# Changing a minibinder against a GOLD domain-containing protein

A valine in a loop of the target, flanked by a leucine and a proline, gave this binding site a greasy center, with acidic residues close by. The target was a GOLD domain-containing protein from Percomorphaceae, and the binder was a helical miniprotein of 68 residues.

Target sequence: MHSVYLLLTMSIMLYSPPVIKVDYEQSVTISRVSSEQLDFEILFPGCVLRWQFASDGGDIGFGVFQKAKKGEWKKAAEMEEIVPSQRYNAHLVPEDGSLTCERPGVYVLRFDNTYSIFQAKRISYSVEVLLPDHLQPAQNNGKSGDHVEVECDSQL

Starting binder: MELTPEELEEFYQEAFRRYREAGLSEEEANDLAYRLTVKLARAGSPEAREYRRDKLERNVEYIRRRRQ

Folding the sequences together gives this model.
Amino acid sequence: MHSVYLLLTMSIMLYSPPVIKVDYEQSVTISRVSSEQLDFEILFPGCVLRWQFASDGGDIGFGVFQKAKKGEWKKAAEMEEIVPSQRYNAHLVPEDGSLTCERPGVYVLRFDNTYSIFQAKRISYSVEVLLPDHLQPAQNNGKSGDHVEVECDSQL
Amino acid sequence: MELTPEELEEFYQEAFRRYREAGLSEEEANDLAYRLTVKLARAGSPEAREYRRDKLERNVEYIRRRRQ
């Protein structure tokens, strides 16, 4: 569900700001000994995938992967790891990050609670896609204040 | 203008101190301070560096609100 809207949003974006809010202020509960994966289809090289998340119930594992098909669930070991999985103390402070997607494809944000035997985690998150500059209107006057440019981690 | 190693060390030590004062354990404060310092070091513009300095303030406030 998450990535299919990128194509529709791209049609609308031809006349709008460069940031696409793919998922905004969403929440998911991840059971003990479980994980959750979110698929985002990226159509153009140079798009920036941005995320923020916080956890309730303890720390949470997080990584970014790439796979061949949207909607097809794969184990982490079956996907190319783009941002190495790590445990984050996102229950202490919200975590944020970004990735410049060098290749089109399906990027998977994976929240990992598989190490947690007793504790479910509730993850609050937001995900955005920024289009590369060459796909945006030459001038986007008057709306700069609504559009915050932060540093991009192109790769780990 | 990139930050010097000395400036990054000062930021790390201040962040660590503030996280400890907010009630985080040594391990928690070290993790958060290190990660934020890495993001500050990798910031590519003055605006991105300011965002990361502001993030320290927001993080401390966030911790305090959740812990009283």

That valine was the target's V93. The binder's second and third helices lay against it and its neighbors L92 and P94, while binder K39 and R52 reached the target's E95 and D96 on the adjoining strand. Each mutant was made from the working design, the best binder up to that point, and compared with it. Every structure and outcome here reflects how a prediction model saw the interface, and none was measured in a lab.

## R to A at position 35, N to M at position 59

In the binder's second helix, R35 hydrogen-bonded to target Q86 and lay against Y88. In the third, N59 touched target V93. The changes made predicted binding much weaker.

No reliable pose emerged. Alanine may have left a gap beside Y88, or methionine may have crowded V93, but the pair could not be separated.

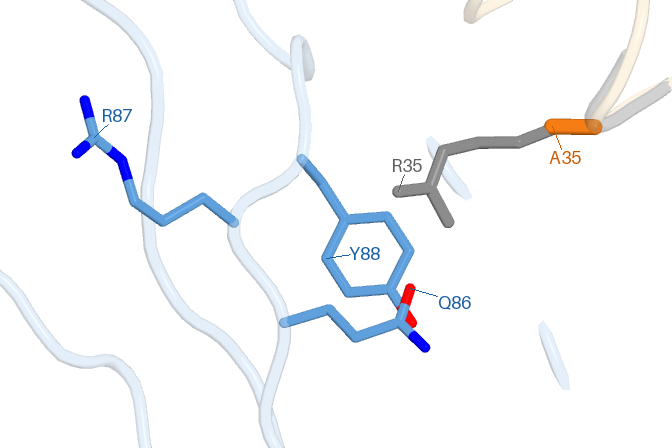
R to A at position 35 near target Q86, R87 and Y88, with the old side chain gray, the new one orange and target residues blue. The close-ups each come from a single predicted structure, whose polar contacts are dashed; a bond that most other predictions lack is treated as absent in the text.

## L to A at position 24, I to A at position 63

L24, in a binder loop, rested on target L92, and I63, in the third helix, rested on V93. Under these changes, computed affinity dropped sharply.

The model could not place the binder with confidence. Shortening both side chains probably removed nonpolar surface that had shielded the target's loop from water.

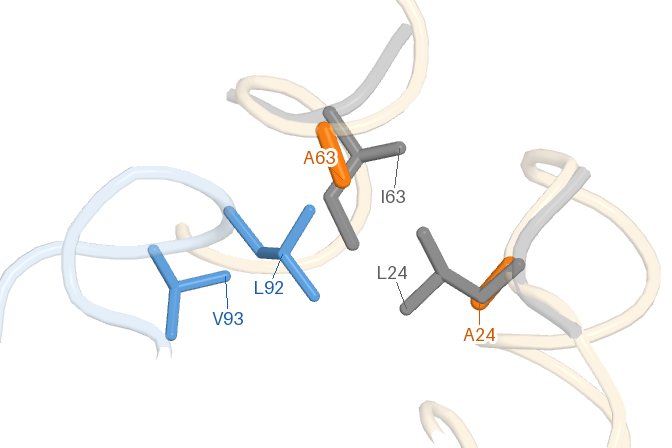
I to A at position 63 and L to A at position 24, with target L92 and V93.

## D to T at position 31, K to I at position 55

Binder D31, in the second helix, hydrogen-bonded to target N89, and K55, in the third, to the backbone of P94. This mutant was predicted to be a hit comparable to the working design, and was not kept.

The binder shifted. T31 only grazed N89, and R35 lost its bond to Q86. However, I55 met target I20, binder Y51 met target P18 and I20, and K39 gained a salt bridge to D96. The gains may have offset the losses.

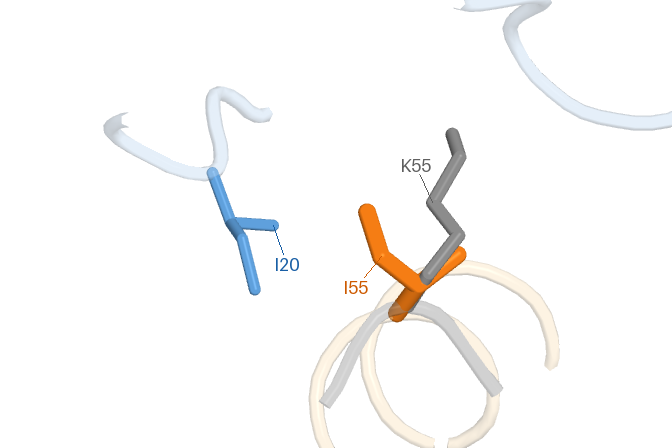
K to I at position 55, with target I20.

## A to N at position 48, R to Y at position 52

Both positions lay in the binder's third helix. A48 had no stable contact, while R52 formed a salt bridge with target D96. With the changes applied, predicted binding was reduced.

N48 made no lasting contact either, and Y52 only brushed D96. Binder Y51 gained a hydrogen bond to D96, but a neutral partner apparently could not replace the charge pair.

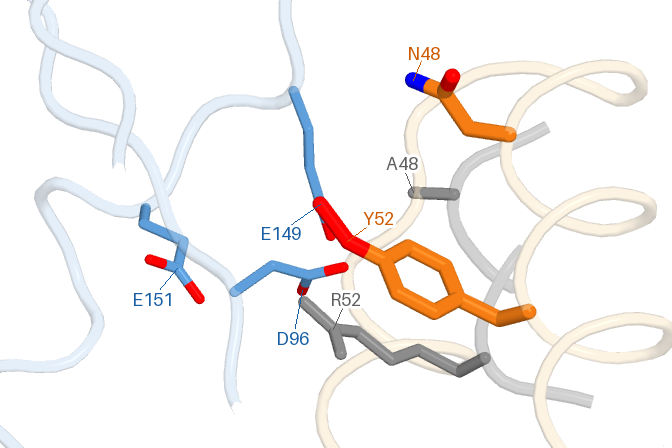
R to Y at position 52 and A to N at position 48, with target D96, E149 and E151.

## L to M at position 24, K to R at position 39

Binder L24 touched target L92. K39, in the second helix, formed a salt bridge with E95 and a hydrogen bond to the backbone of D96. Next to the working design, the mutant was predicted to bind far worse.

It had no dependable pose, although both changes look conservative. Arginine keeps the charge, but its broad, flat tip may not fit where lysine's did. The methionine could also have been responsible.

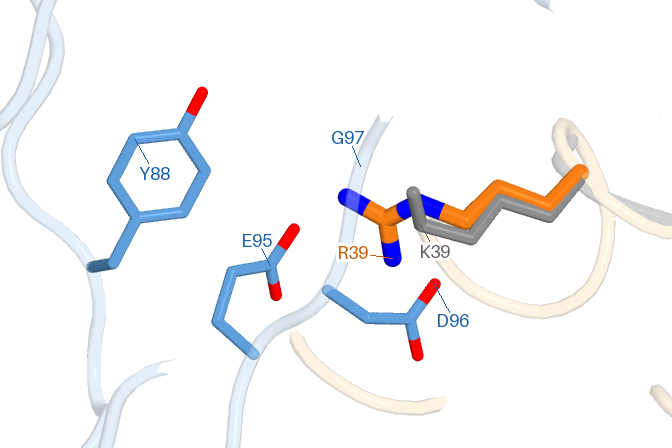
K to R at position 39, with target Y88, E95, D96 and G97.

## R to N at position 35, N to D at position 59

Binder R35 reached target Q86 and Y88, and N59 sat against V93. The changes made modelled binding stronger, and this mutant became the working design.

In a shifted pose, N35 hydrogen-bonded to target E95, and D59 still touched V93. Binder Y51 gained a hydrogen bond to D96, while D31 lost its bond to N89. The shorter residue at 35 may have let the binder settle toward the acidic strand, though neither change was tested alone.

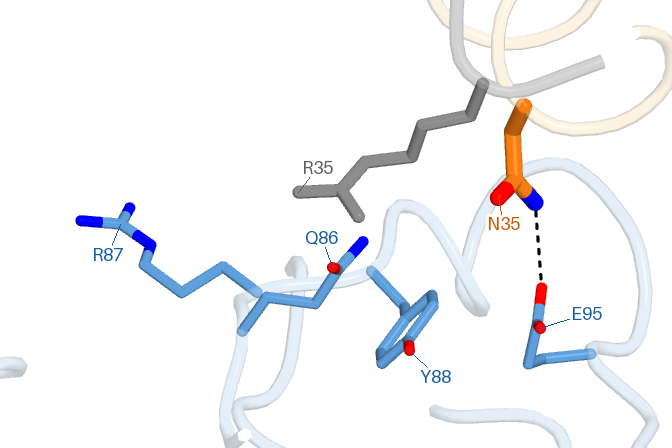
R to N at position 35, with target Q86, R87, Y88 and E95.

## E to R at position 28, K to P at position 39

E28, in the binder's second helix, leaned on target L92, and K39 held E95 and the D96 backbone. Under these changes, predicted affinity went down.

R28 still met L92, but P39 only skimmed target Q86 and Y88. The binder moved, and N35 left E95 for Y88 and the backbones of R87 and N89. The R52 salt bridge and the contact of binder Y62 with L92 were lost too. Proline has no charge and disrupts helices, so it probably loosened the hold on the acidic strand.

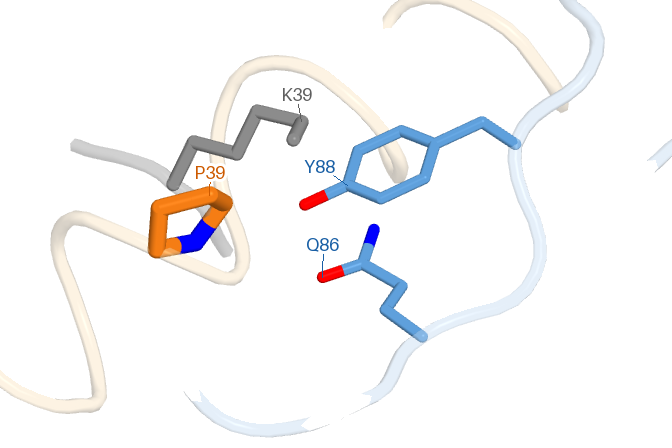
K to P at position 39, with target Q86 and Y88.

## D to W at position 59, Y to R at position 62

Binder D59 touched target V93, and Y62, a turn further along the third helix, covered L92, V93 and P94. The mutant was a far weaker predicted hit than the working design.

No convincing pose was found. Arginine was probably a poor substitute for a ring over this nonpolar patch, and tryptophan may have been too large for 59.

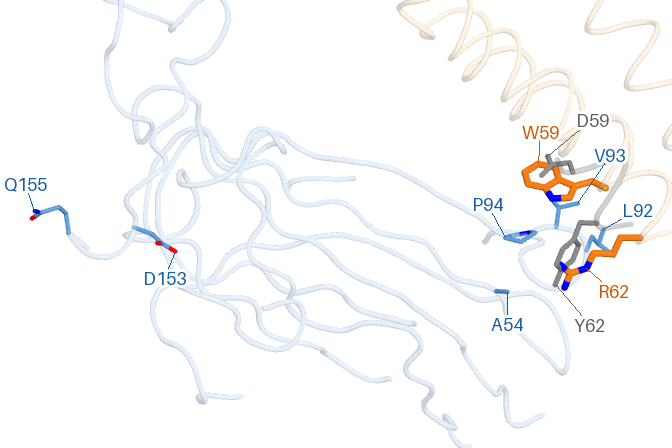
Y to R at position 62 and D to W at position 59, with target A54, L92, V93, P94, D153 and Q155.

## R to W at position 42, R to A at position 67

Neither binder arginine, R42 in the second helix or R67 in the third, touched the target consistently. With the changes applied, predicted binding was enhanced, and the mutant became the working design.

The pose shifted, W42 made slight contact with target L156, and A67 stayed clear. These contacts do little to explain the gain, which could have come from either change.

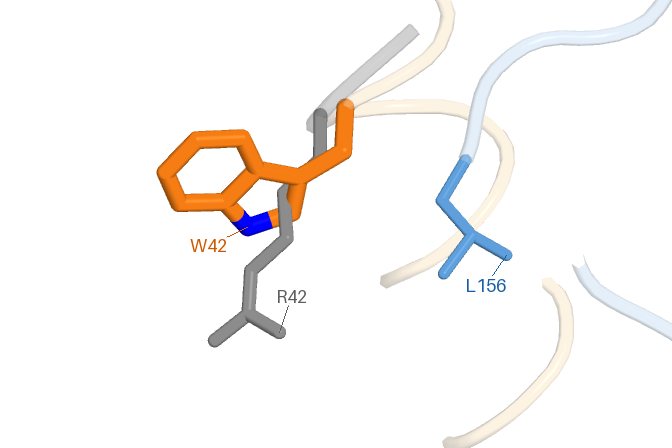
R to W at position 42, with target L156.

## L to I at position 32, Y to F at position 51

L32, in the binder's second helix, lay against target L92 and V93. Y51, in the third, rested on D96 and hydrogen-bonded to it. Next to the working design, the mutant was expected to bind about equally well, and it was not adopted.

After a shift, I32 kept L92 and V93 and added N89, and binder L24 touched L92. F51, lacking the hydroxyl, only grazed target I20 and D96. Extra packing may have balanced the lost hydrogen bond.

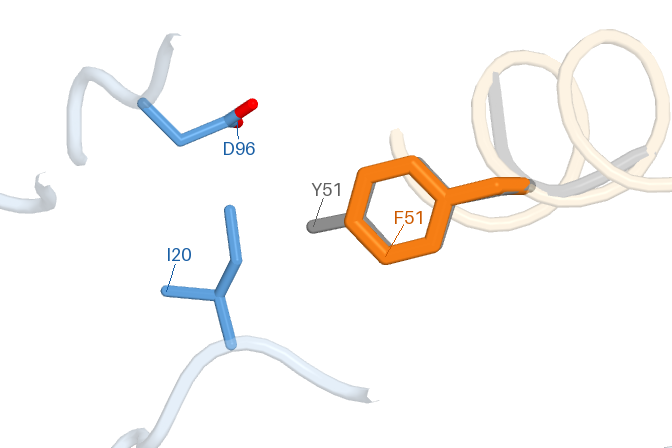
Y to F at position 51, with target I20 and D96.

## K to E at position 39, R to H at position 52

Binder K39 and R52 formed the salt bridges to target E95 and D96, respectively. The changes made computed binding much weaker.

The binder had no trustworthy placement. Glutamate likely repelled the acidic strand, while histidine, shorter than arginine and mostly neutral, offered little compensation.

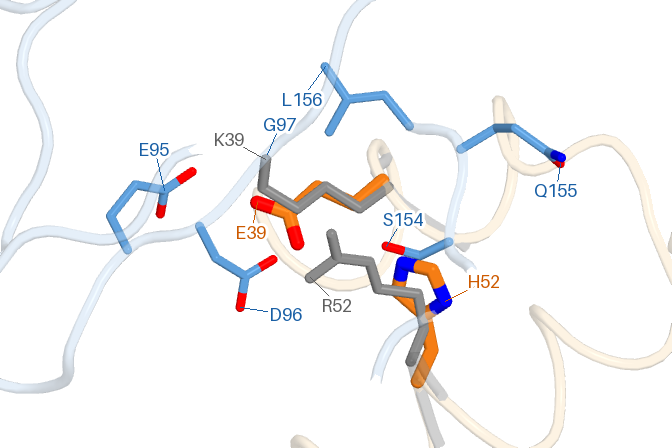
K to E at position 39 and R to H at position 52, with target E95, D96, G97, S154, Q155 and L156.

## Y to S at position 51, D to A at position 59

Binder Y51 engaged target D96 through its ring and hydroxyl, and D59 touched V93. Under these changes, modelled affinity fell steeply.

The prediction did not settle on a pose. Serine keeps a hydroxyl but was probably too short to reach D96, and alanine may have thinned the contact with V93.

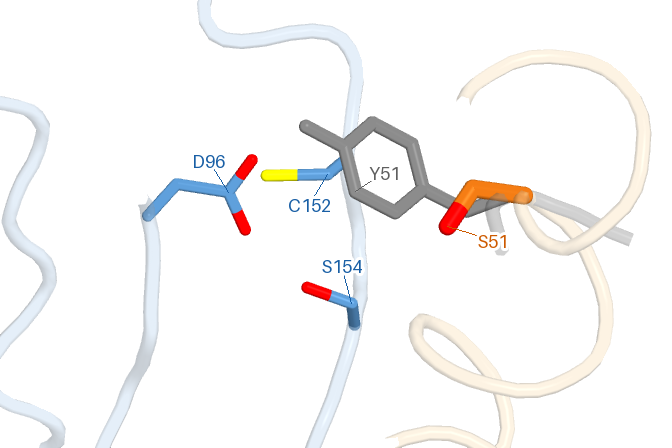
Y to S at position 51, with target D96, C152 and S154.

## D to E at position 59, Y to K at position 62

Binder D59 and Y62 both met target V93, with Y62 also spanning L92 and P94. This mutant was predicted to be a much weaker hit than the working design.

Its pose was unresolved. Like arginine earlier, lysine put a flexible, charged chain in place of the ring, which may explain both results. However, position 59 changed each time too.

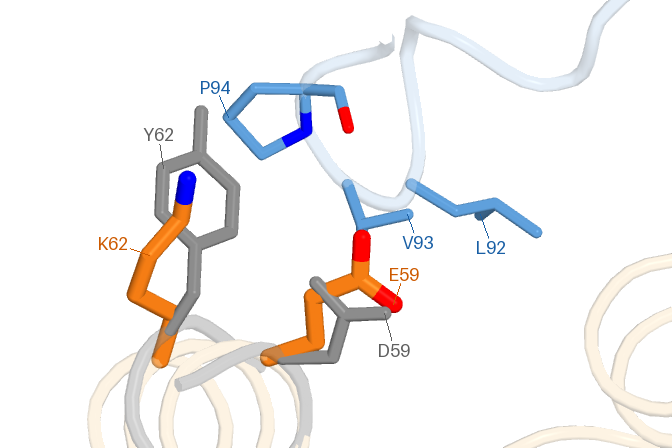
Y to K at position 62 and D to E at position 59, with target L92, V93 and P94.

## E to M at position 28, R to V at position 52

Binder E28 rested on target L92, and R52 paired with D96. With the changes applied, expected binding was greatly reduced.

No reliable complex emerged. Methionine seems chemically suited to a leucine neighbor, so the likelier cause was valine, which has neither the reach nor the charge to pair with D96.

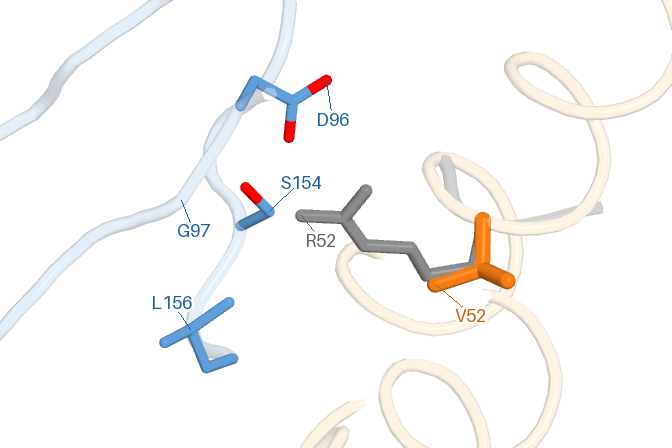
R to V at position 52, with target D96, G97, S154 and L156.

## I to W at position 63, R to K at position 66

In the binder's third helix, I63 sat on target V93, while R66 by now only brushed target D56 and H91. Next to the working design, the mutant was predicted to bind far worse.

The binder moved, and W63 lay on L92 instead of V93. Binder Y62 lost L92, and K66 made no stable contact. The bulky indole probably disturbed the fit around the loop.

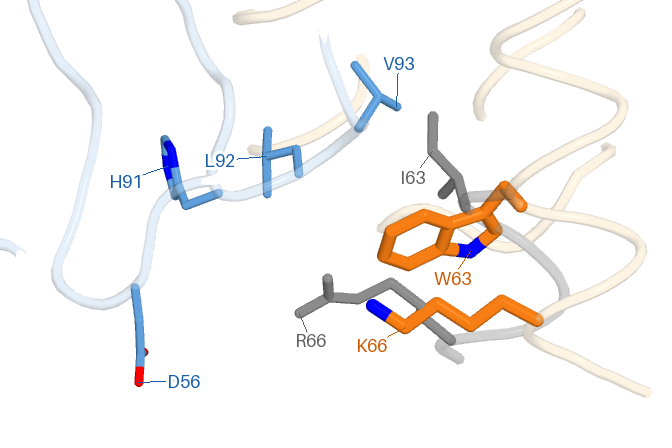
I to W at position 63 and R to K at position 66, with target D56, H91, L92 and V93.

## Y to R at position 51, D to S at position 59

Binder Y51 lay on target D96 and hydrogen-bonded to it, and D59 touched V93. The changes made predicted binding much weaker.

The model gave no firm pose. Arginine might seem a natural partner for D96, but results with phenylalanine, serine and arginine together suggested that the ring mattered at 51. The serine at 59 could equally have done the damage.

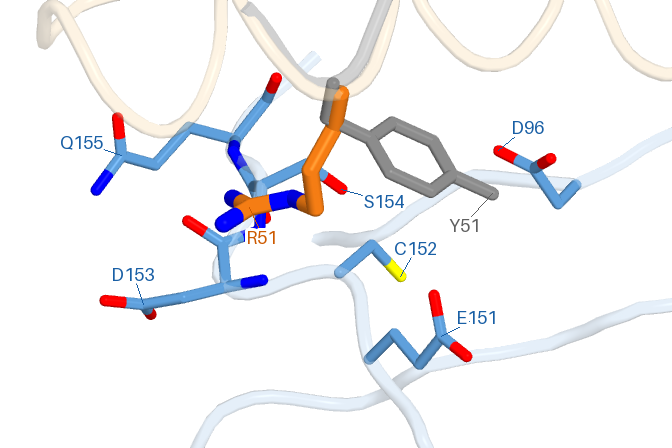
Y to R at position 51, with target D96, E151, C152, D153, S154 and Q155.

## N to R at position 35, W to R at position 42

Binder N35 hydrogen-bonded to target E95, and W42 grazed L156. Both changes restored starting residues. Under them, computed affinity went down sharply.

In the shifted pose, R35 returned to Q86 and Y88 and bonded to the R87 backbone, while R42 made no lasting contact. Binder D31 regained N89 and L24 touched L92, but Y51 left D96. The long arginine at 35 may have drawn the binder away from the acidic strand. Evidently D59 and A67 could not preserve the predicted gains by themselves.

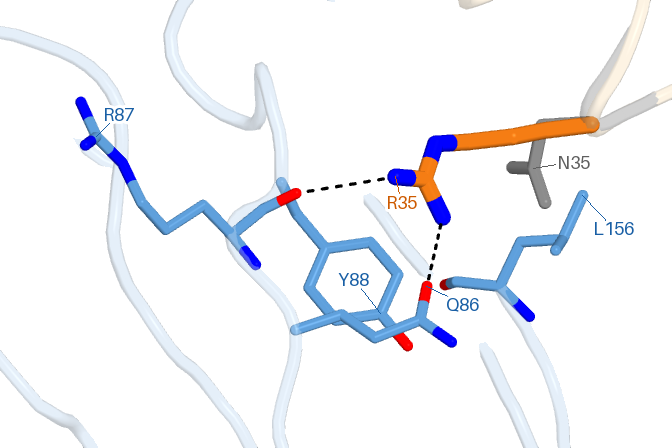
N to R at position 35, with target Q86, R87, Y88 and L156.

## The resulting design

The best design carried R to N at position 35, R to W at position 42, N to D at position 59 and R to A at position 67. Its interface was modelled with confidence, and it was predicted to bind far better than the starting binder.

Final binder: MELTPEELEEFYQEAFRRYREAGLSEEEANDLAYNLTVKLAWAGSPEAREYRRDKLERDVEYIRRRAQ

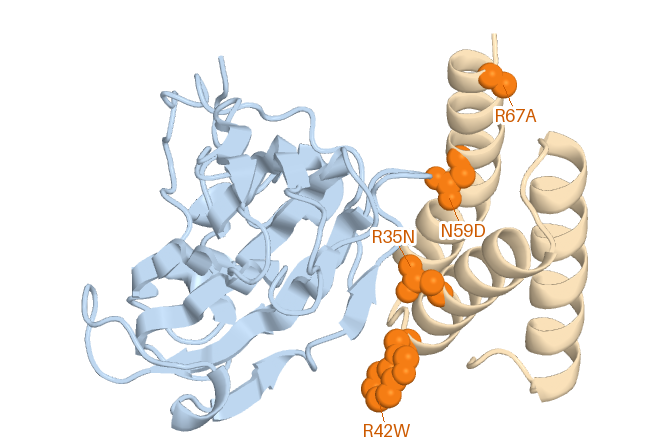
The whole final complex, with the target pale blue, the binder pale orange and side chains that differ from the start as orange spheres.

## What this target wants from a binder

The predictions favored close-fitting cover for the target's L92, V93 and P94. That meant an aromatic ring at binder position 62 and medium-sized aliphatic residues at 32 and 63, with E28 and the compact D59 alongside. Binder K55 bonded to the P94 backbone, though a mutant without it held level.

At the target's E95 and D96, they favored lysine at binder position 39, arginine at 52, a short polar asparagine at 35 and a ring at 51. Tryptophan at 42 and alanine at 67 helped as a pair, for unclear reasons.

The predictions argued against replacing K39 or R52, putting a charged chain at 62, using alanine or tryptophan at 63, or moving far from the size and shape of aspartate at 59. Because every mutant carried two changes, each of these preferences remains an inference.